# Shaping an antibody against a DUF7079 protein

The target is a DUF7079 domain-containing protein from Enterobacterales, possibly just one domain of it. Its site is mostly helical and mixes hydrophobic and charged side chains.

Target sequence: MEDQLVYFDLCGALSDIFVDNEVDLKYISSIAKKFPVATVEEIFFEWVAPVCYTNLLTPAPSIWSGFDKKSLWIDICEYKSKKGFAAKCKHKMLVSILKIAYKKEWLSLKYEILQR

Starting antibody Fv: VH: QVQLVQSGAEVKKPGASVKVSCKASGYTFKVNFIHWVRQAPGQGLEWMGTINLNIGYINYAQKFQGRVSMTRDTSTSTVYMELSSLRYEDTAVYYCARLTLELDPDDPRELHILFRYWGQGTLVTVSS VL: QSVLTQPASVSGSPGQSITISCTGTSSFDIGDSLVSWYQQHPGKAPKLMIYEVSNRPSGVSSRFSGSKSGNTASLTISGLQAEDEADYYCFSFGDISILVFGGGTKLTVL

Modelled complex:
């Protein structure tokens, strides 16, 4: 994951979408614009969302001020390190679910990224 | 508490339509996919389609495309399956089943994707 | 018809072990898929017995176990009891929006 550290701040920014709080899409976009939009989409749905979506599933108040970026990065690296057959199958299924579930949020961010 | 409660049995004539309801309690944000599965007498389980209660996503099985319509009422947490142009072979028990994403109690980063929760079933009889 | 192939019936005596197979067809290979098993008693909704090939939900007896080798999944029931008499279905996702069921196996306990 050392070569992927260039995405550290992007992952932190994208995780804000999963906080039960008002989302600053302009801030997220300011970081995301440094990368191709296809790369941002991949990082969002395959790296960040699988680790962060559970914050919005808990019935009690959860993270409302933001994910700790260092802890988030560790969790992303651990998630991506799972290589078993079952883990790969579940990853594909989870990404399919998240692309359906968070389509509106992604399209709103993409709109901001593509604006000047 | 997750629970799926379906509407009661129906008797219909060939050519009519039937609309079965499924009320889902124990709501889960954005991942509330409800599938419809039917079972003819003495036969196996047959998938008909899915609807997401929260966001309105719908996917119909090809066999039922054109005859099935799925709708939702978010205010009552209810989904509906309507099957039109009924034939004798549509006589079946119709189930709703809910996709759940469950975290392993011993490892909160371990995800399980399950169909644990099913409605009680709704018998639809097509007879003249 | 069913996308997954199961024997139509199996039988066993109380105390015996039996195995129910579930094999992928040309239209759906389960070698790369996670398989679940459902038990269904007459007049009741299916009950999840095994998920992710070999995991048991809480409340399911340890007499039920699952495995997969290549394109065939297996449900094994040890120490057969009268209440095990039911229909059994294997299940897999085609993708998250497509469900794939086996044709079902009737287990008779003699």
């Amino acid at each position: 994951m050392e070569d992927q550290l260039v995405y550290f701040d992007l992952c932190g920014a994208l995780s804000d979408i999963f906080v039960d709080n008002e989302v600053d899409l302009k801030y997220i976009s300011s970081i995301a614009k440094k990368f191709p939009v296809a790369t941002v989409e991949e990082i969002f749905f395959e790296w960040v969302a699988p680790v962060c979506y559970t914050n919005l599933l808990t019935p009690a108040p959860s993270i409302w001020s933001g994910f700790d970026k260092k802890s988030l990065w560790i969790d992303i690296c651990e998630y991506k390190s799972k290589k078993g057959f079952a883990a790969k199958c579940k990853h594909k299924m989870l990404v399919s679910i998240l692309k359906i579930a968070y389509k509106k949020e992604w399209l709103s961010l993409k709109y901001e990224i593509l604006q000047r | 508490q997750v629970q799926l409660v379906q509407s009661g049995a129906e008797v219909k004539k060939p050519g009519a339509s039937v609309k079965v309801s499924c009320k889902a309690s124990g709501y889960t944000f954005k991942v509330n996919f409800i599938h419809w599965v039917r079972q003819a007498p003495g036969q196996g389980l047959e998938w008909m389609g899915t609807i997401n209660l929260n966001i309105g996503y719908i996917n119909y099985a090809q066999k039922f495309q054109g005859r099935v319509s799925m709708t939702r009422d978010t205010s009552t947490s209810t989904v509906y399956m309507e099957l039109s142009s009924l034939r004798y072979e549509d006589t079946a028990v119709y189930y709703c089943a809910r996709l759940t994403l469950e975290l392993d109690p011993d490892d909160p980063r371990e995800l399980h994707i399950l169909f644990r929760y099913w409605g009680q079933g709704t018998l639809v009889t097509v007879s003249s | 018809q069913s996308v997954l192939t199961q024997p139509a019936s199996v039988s066993g005596s109380p105390g015996q072990s039996i195995t129910i197979s579930c094999t992928g067809t040309s239209s759906f290979d389960i070698g790369d898929s996670l398989v679940s098993w459902y038990q269904q008693h007459p007049g009741k909704a299916p009950k999840l017995m095994i998920y992710e090939v070999s995991n048991r939900p809480s409340g399911v007896s340890s007499r039920f176990s699952g495995s997969k080798s290549g394109n065939t999944a297996s449900l094994t029931i040890s120490g057969l009891q009268a209440e095990d008499e039911a229909d059994y279905y294997c299940f897999s996702f085609g993708d998250i929006s497509i469900l794939v069921f086996g044709g079902g196996t009737k287990l008779t306990v003699l």

H: and L: mark the antibody's heavy and light chains, each numbered sequentially; unprefixed residues belong to the target. Every structure and change in binding here is calculated, not measured. Each trial edits the baseline, the best design so far.

## The loops across the helical face

Problem 1. What follows from H:Lys30 to Leu, H:Glu110 to Asp and L:Ser33 to Gly?

Solution. Predicted affinity decreases sharply, and the model cannot place the antibody reliably. In the baseline, H:Lys30 lies against Tyr102 and forms a salt bridge with Glu105, H:Glu110 pairs with Lys90, and L:Ser33 grazes Phe85 and Cys89. Leucine has no charge and aspartate has less reach, so weaker charge pairing is a plausible cause.

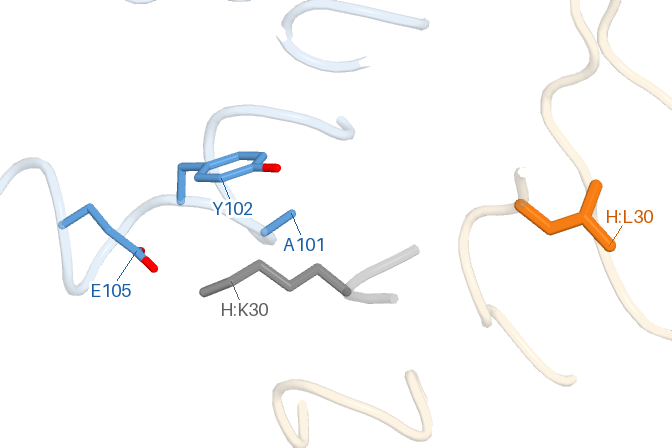
H:Lys30 to Leu, overlaid on the baseline pose near Ala101, Tyr102 and Glu105, with the old side chain gray, the new orange and the target blue. Only one of the repeated predictions is pictured each time, with dashes for its possible hydrogen bonds; the text counts only contacts that most of the models share.

Problem 2. How do H:Ile55 to Ala, H:Leu101 to Phe and L:Glu52 to Ile fare?

Solution. They are predicted to be very damaging, leaving no trustworthy pose. The original residues cover Ile100 and Ala101, rest on Tyr53, and pair with Lys90, respectively. Lost packing, added bulk or lost charge could each be responsible.

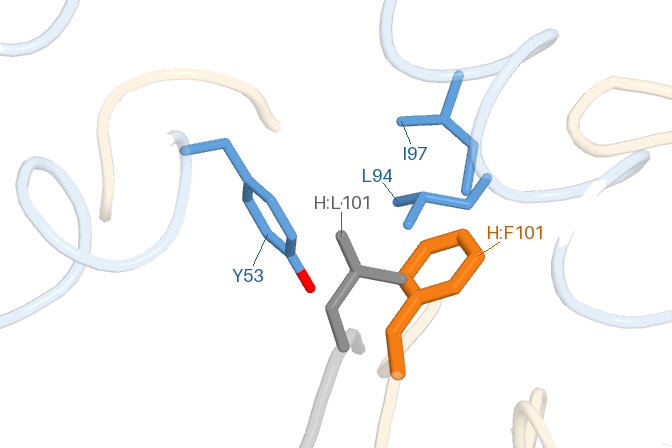
H:Leu101 to Phe, overlaid on the baseline pose near Tyr53, Leu94 and Ile97.

Problem 3. What about H:Lys30 to Arg, H:Phe33 to His and H:Glu110 to Gln?

Solution. The calculation strongly disfavors them, and the pose is again uncertain. Arginine keeps the charge facing Glu105, but glutamine cannot form a salt bridge with Lys90, and histidine is a more polar partner for Ile100 than phenylalanine. Their effects cannot be separated.

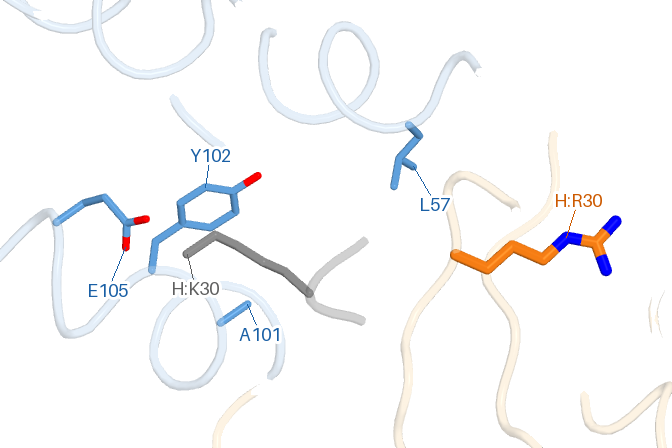
H:Lys30 to Arg, overlaid on the baseline pose near Leu57, Ala101, Tyr102 and Glu105.

Problem 4. How does the design respond to H:Lys30 to Asn, H:Ile113 to Asp and L:Ile96 to Val?

Solution. It ranks far worse. H:Asn30 loses Tyr102 and Glu105, H:Asp113 loses Met93 and Ile97, and L:Val96 shifts from Ile97 to Ser96 and Ile100. Nearby heavy-chain packing also rearranges. A carboxylate probably suits this hydrophobic patch poorly, though it is not tested alone.

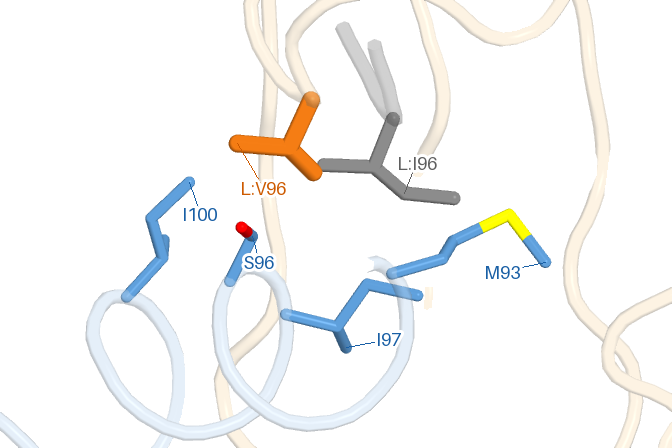
L:Ile96 to Val, with Met93, Ser96, Ile97 and Ile100.

## The edges of the site

Problem 5. What comes of H:Leu103 to Pro, L:Gly31 to Leu and L:Ser33 to Asn?

Solution. The set is predicted to be very harmful. Proline gives up the packing on Thr54, while H:Arg109 leaves its salt bridge with Glu78 to lie against Asp75. The light-chain positions still only brush the Phe85 region. Proline may distort CDR-H3, although replacing glycine could also strain CDR-L1.

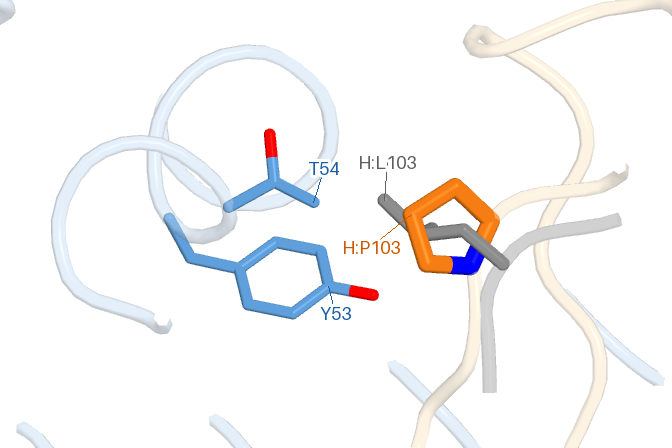
H:Leu103 to Pro, with Tyr53 and Thr54.

Problem 6. What does H:Ile58 to Thr do in CDR-H2?

Solution. It ranks worse. Neither residue touches the target consistently, and L:Ile96 even gains packing on Met93, so the contacts do not explain the result.

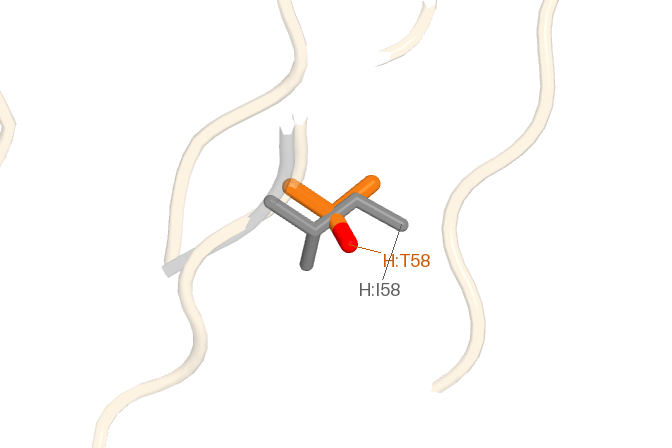
H:Ile58 to Thr, with no target residue close enough to draw.

Problem 7. What is the effect of H:Ile55 to Phe, H:Leu103 to Val and H:Arg109 to His?

Solution. Predicted affinity decreases. H:Phe55 keeps Ile100 and Ala101, but the shorter H:Val103 scarcely reaches Thr54. H:His109 lies against Asp75 and hydrogen-bonds to Glu78, replacing arginine's salt bridge to Glu78 and backbone hydrogen bond with Lys82. H:Leu99 also loses Ile97. Reduced reach and charge may both contribute.

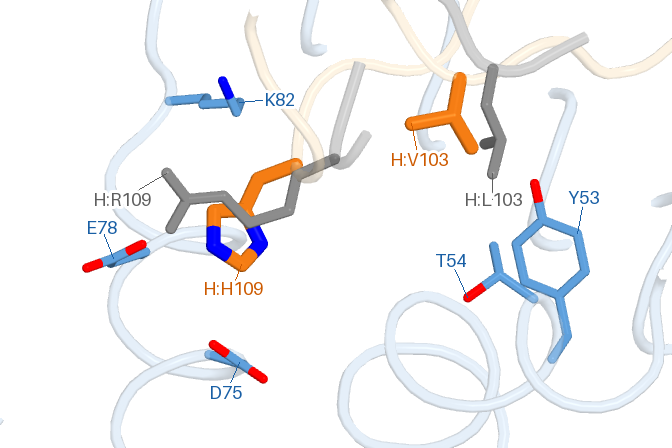
H:Arg109 to His and H:Leu103 to Val, with Tyr53, Thr54, Asp75, Glu78 and Lys82.

## CDR-H3 and its neighbors

Problem 8. How does H:Leu101 to Tyr fare?

Solution. This edit alone is predicted to be highly damaging. Leucine rests on Tyr53, whereas tyrosine contacts Ile97 instead. The space beside Tyr53 seems to suit an aliphatic side chain better than a ring, which would also fit the phenylalanine in trial 2.

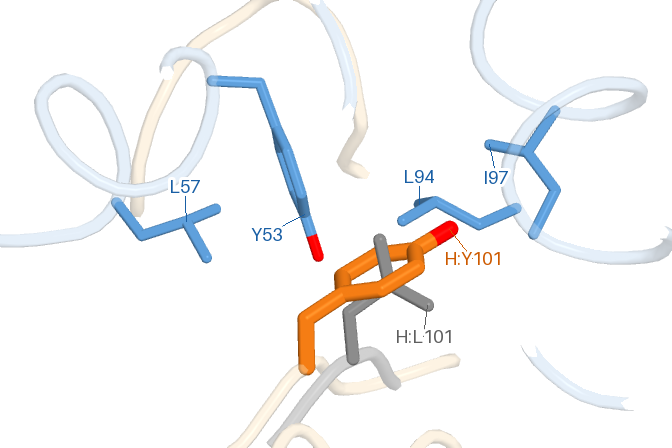
H:Leu101 to Tyr, with Tyr53, Leu57, Leu94 and Ile97.

Problem 9. What happens with H:Phe33 to Gly, H:Leu111 to Glu and L:Leu34 to Met?

Solution. The design ranks far worse, with no dependable pose. Glycine removes the ring covering Ile100, and glutamate puts charge where leucine meets Leu94. Methionine, replacing the leucine against Phe85, Ala86, Cys89 and Lys90, looks mildest, but no edit is isolated.

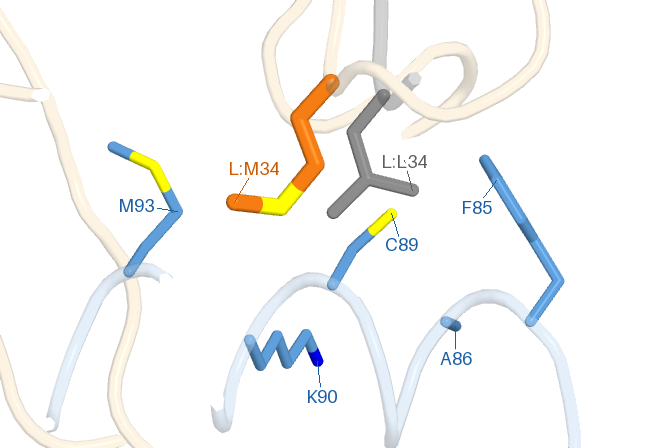
L:Leu34 to Met, overlaid on the baseline pose near Phe85, Ala86, Cys89, Lys90 and Met93.

Problem 10. What does H:Arg109 to Lys change?

Solution. Predicted affinity increases, and this becomes the baseline. Lysine forms a salt bridge with Asp75 in place of arginine's links to Glu78 and Lys82. Its compact charged tip may fit this acidic edge better, with a full charge that histidine usually lacks.

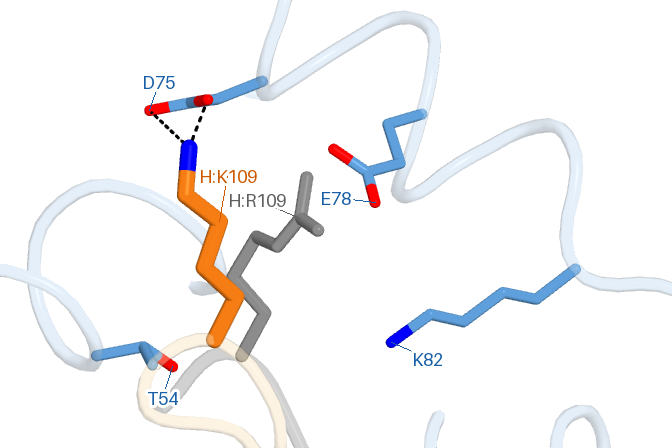
H:Arg109 to Lys, with Thr54, Asp75, Glu78 and Lys82.

Problem 11. Where do H:Leu99 to Tyr, L:Gly31 to Ala and L:Ile96 to Tyr lead?

Solution. They are strongly disfavored by the calculation. H:Tyr99 retains Ile97, but L:Tyr96 leaves it and only skims Ser96; L:Ala31 still grazes Phe85. Elsewhere, H:Phe29 and H:Val31 lose Tyr53, and H:Leu103 loses Leu57, its partner in this baseline. The added rings may shift the antibody on the target.

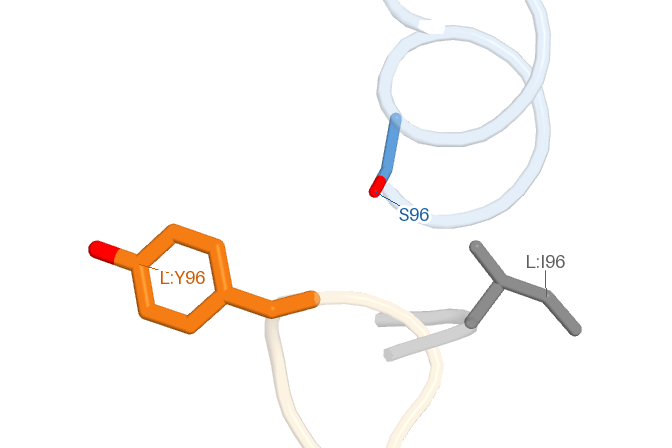
L:Ile96 to Tyr near Ser96, with the baseline overlaid on the new pose.

Problem 12. And H:Arg116 to Lys?

Solution. It is predicted to be harmless, with no clear gain, so the baseline stays. The charge is preserved, and neither side chain makes lasting contact with the target.

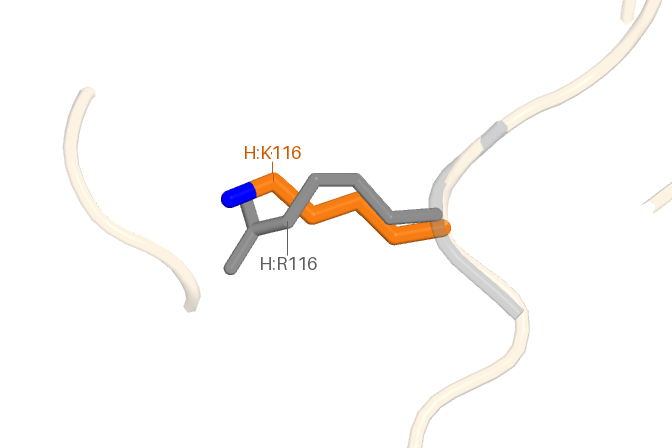
H:Arg116 to Lys, with no target residue close enough to draw.

Problem 13. What results from H:Leu111 to Val?

Solution. The calculation disfavors it. The backbone hydrogen bond with Lys90 survives, but packing on Leu94 disappears, and H:Phe29 and H:Val31 lose Tyr53. New L:Ile96 contacts with Met93 and Ser96 apparently do not compensate. This position seems to need leucine's hydrophobic reach.

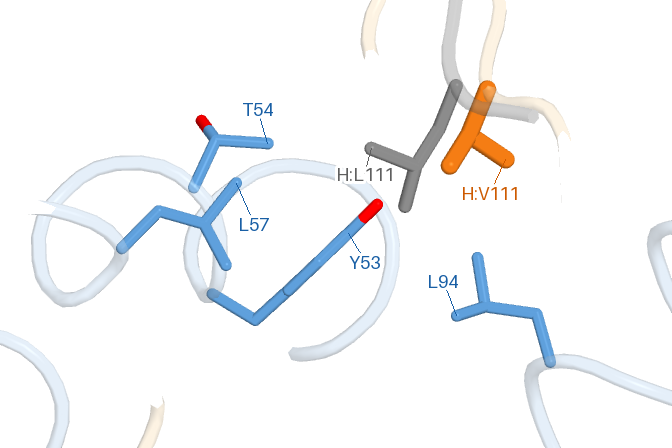
H:Leu111 to Val, with Tyr53, Thr54, Leu57 and Leu94.

## The light-chain loops and the heavy-chain rim

Problem 14. How does L:Asp95 to Ser rank?

Solution. It ranks about level with the baseline and is not kept. Aspartate's faint contact with Ser96 disappears, while L:Ile96 gains packing there. The charge appears dispensable.

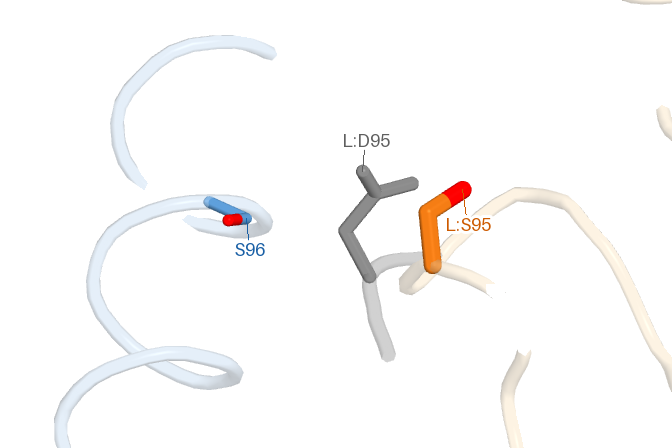
L:Asp95 to Ser, with Ser96.

Problem 15. What follows from L:Leu34 to Thr?

Solution. It is predicted to be tolerated, leaving the baseline unchanged. Leucine here touches Cys89, Lys90 and Met93; threonine touches Ala86 and Cys89. L:Phe93 gains Cys89 while H:Ile113 loses Ile97, so the repacking may roughly balance out.

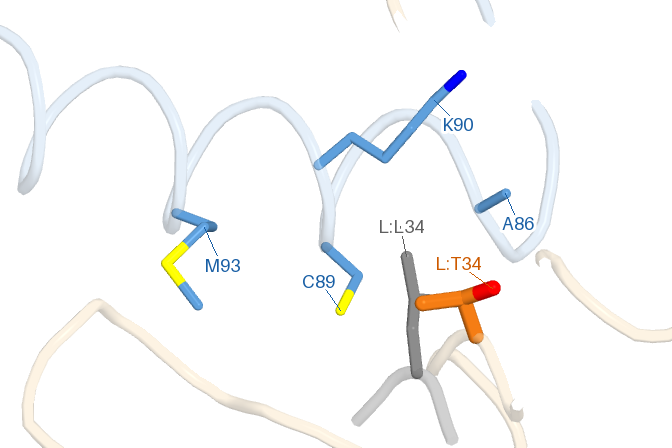
L:Leu34 to Thr, with Ala86, Cys89, Lys90 and Met93.

Problem 16. What do H:Phe29 to Ser, H:Ile55 to Asn and L:Ile96 to Met do?

Solution. Together they are predicted to be advantageous and are kept. H:Ser29 hydrogen-bonds to Tyr53, as phenylalanine did through its backbone. H:Asn55 trades packing on Ile100 and Ala101 for a hydrogen bond to the Ile100 backbone. L:Met96 leaves Ile97 and just brushes Ser96 and Ile100. Small polar groups may suit this rim, but no edit can be credited alone.

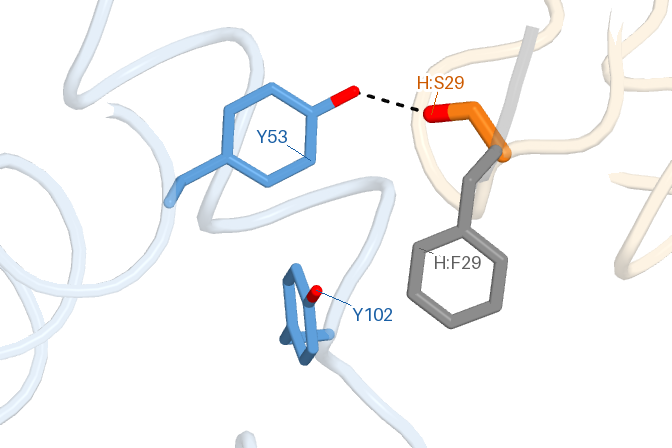
H:Phe29 to Ser, with Tyr53 and Tyr102.

## The whole interface

The best design comes from trial 16. It carries H:Arg109 to Lys, H:Phe29 to Ser, H:Ile55 to Asn and L:Ile96 to Met, ranks better than the start, and has a confidently predicted interface.

Final design: VH: QVQLVQSGAEVKKPGASVKVSCKASGYTSKVNFIHWVRQAPGQGLEWMGTINLNNGYINYAQKFQGRVSMTRDTSTSTVYMELSSLRYEDTAVYYCARLTLELDPDDPKELHILFRYWGQGTLVTVSS VL: QSVLTQPASVSGSPGQSITISCTGTSSFDIGDSLVSWYQQHPGKAPKLMIYEVSNRPSGVSSRFSGSKSGNTASLTISGLQAEDEADYYCFSFGDMSILVFGGGTKLTVL

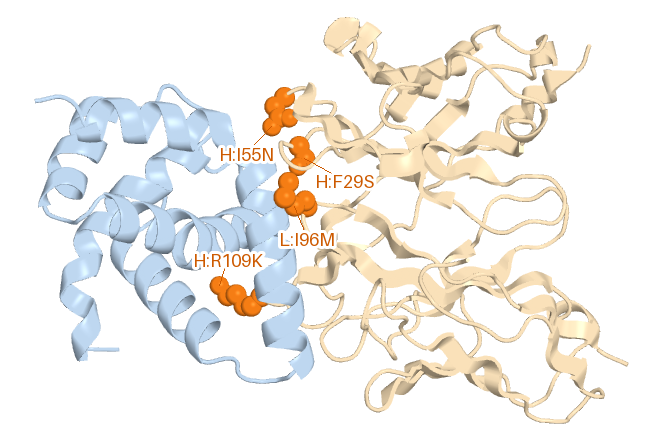
The final complex, with the target pale blue, the antibody pale orange and the changed side chains as orange spheres.

## What this target wants

The predictions favor hydrophobic cover for Tyr53, Leu57, Met93, Leu94, Ile97 and Ile100. The clearest evidence is for leucine at H:101 and H:111. H:Val31, H:Phe33, H:Tyr57, H:Leu99, H:Leu103, H:Ile113 and L:Phe93 complete the cover, though none is tested alone.

Around that core, they favor matched charges: H:Lys109 for Asp75, H:Lys30 for Glu105, and H:Glu110 and L:Glu52 for Lys90. Only the first is supported by a single edit. Small hydrogen-bonding residues at H:29 and H:55 are favored in combination with L:Met96, while H:116, L:34 and L:95 allow some variation.

The calculations argue against tyrosine at H:101, valine at H:111 and threonine at H:58. From combined edits, and so less certainly, they also warn against acids in the hydrophobic core, proline at H:103 and disturbing the charge pairs with Lys90 and Glu105.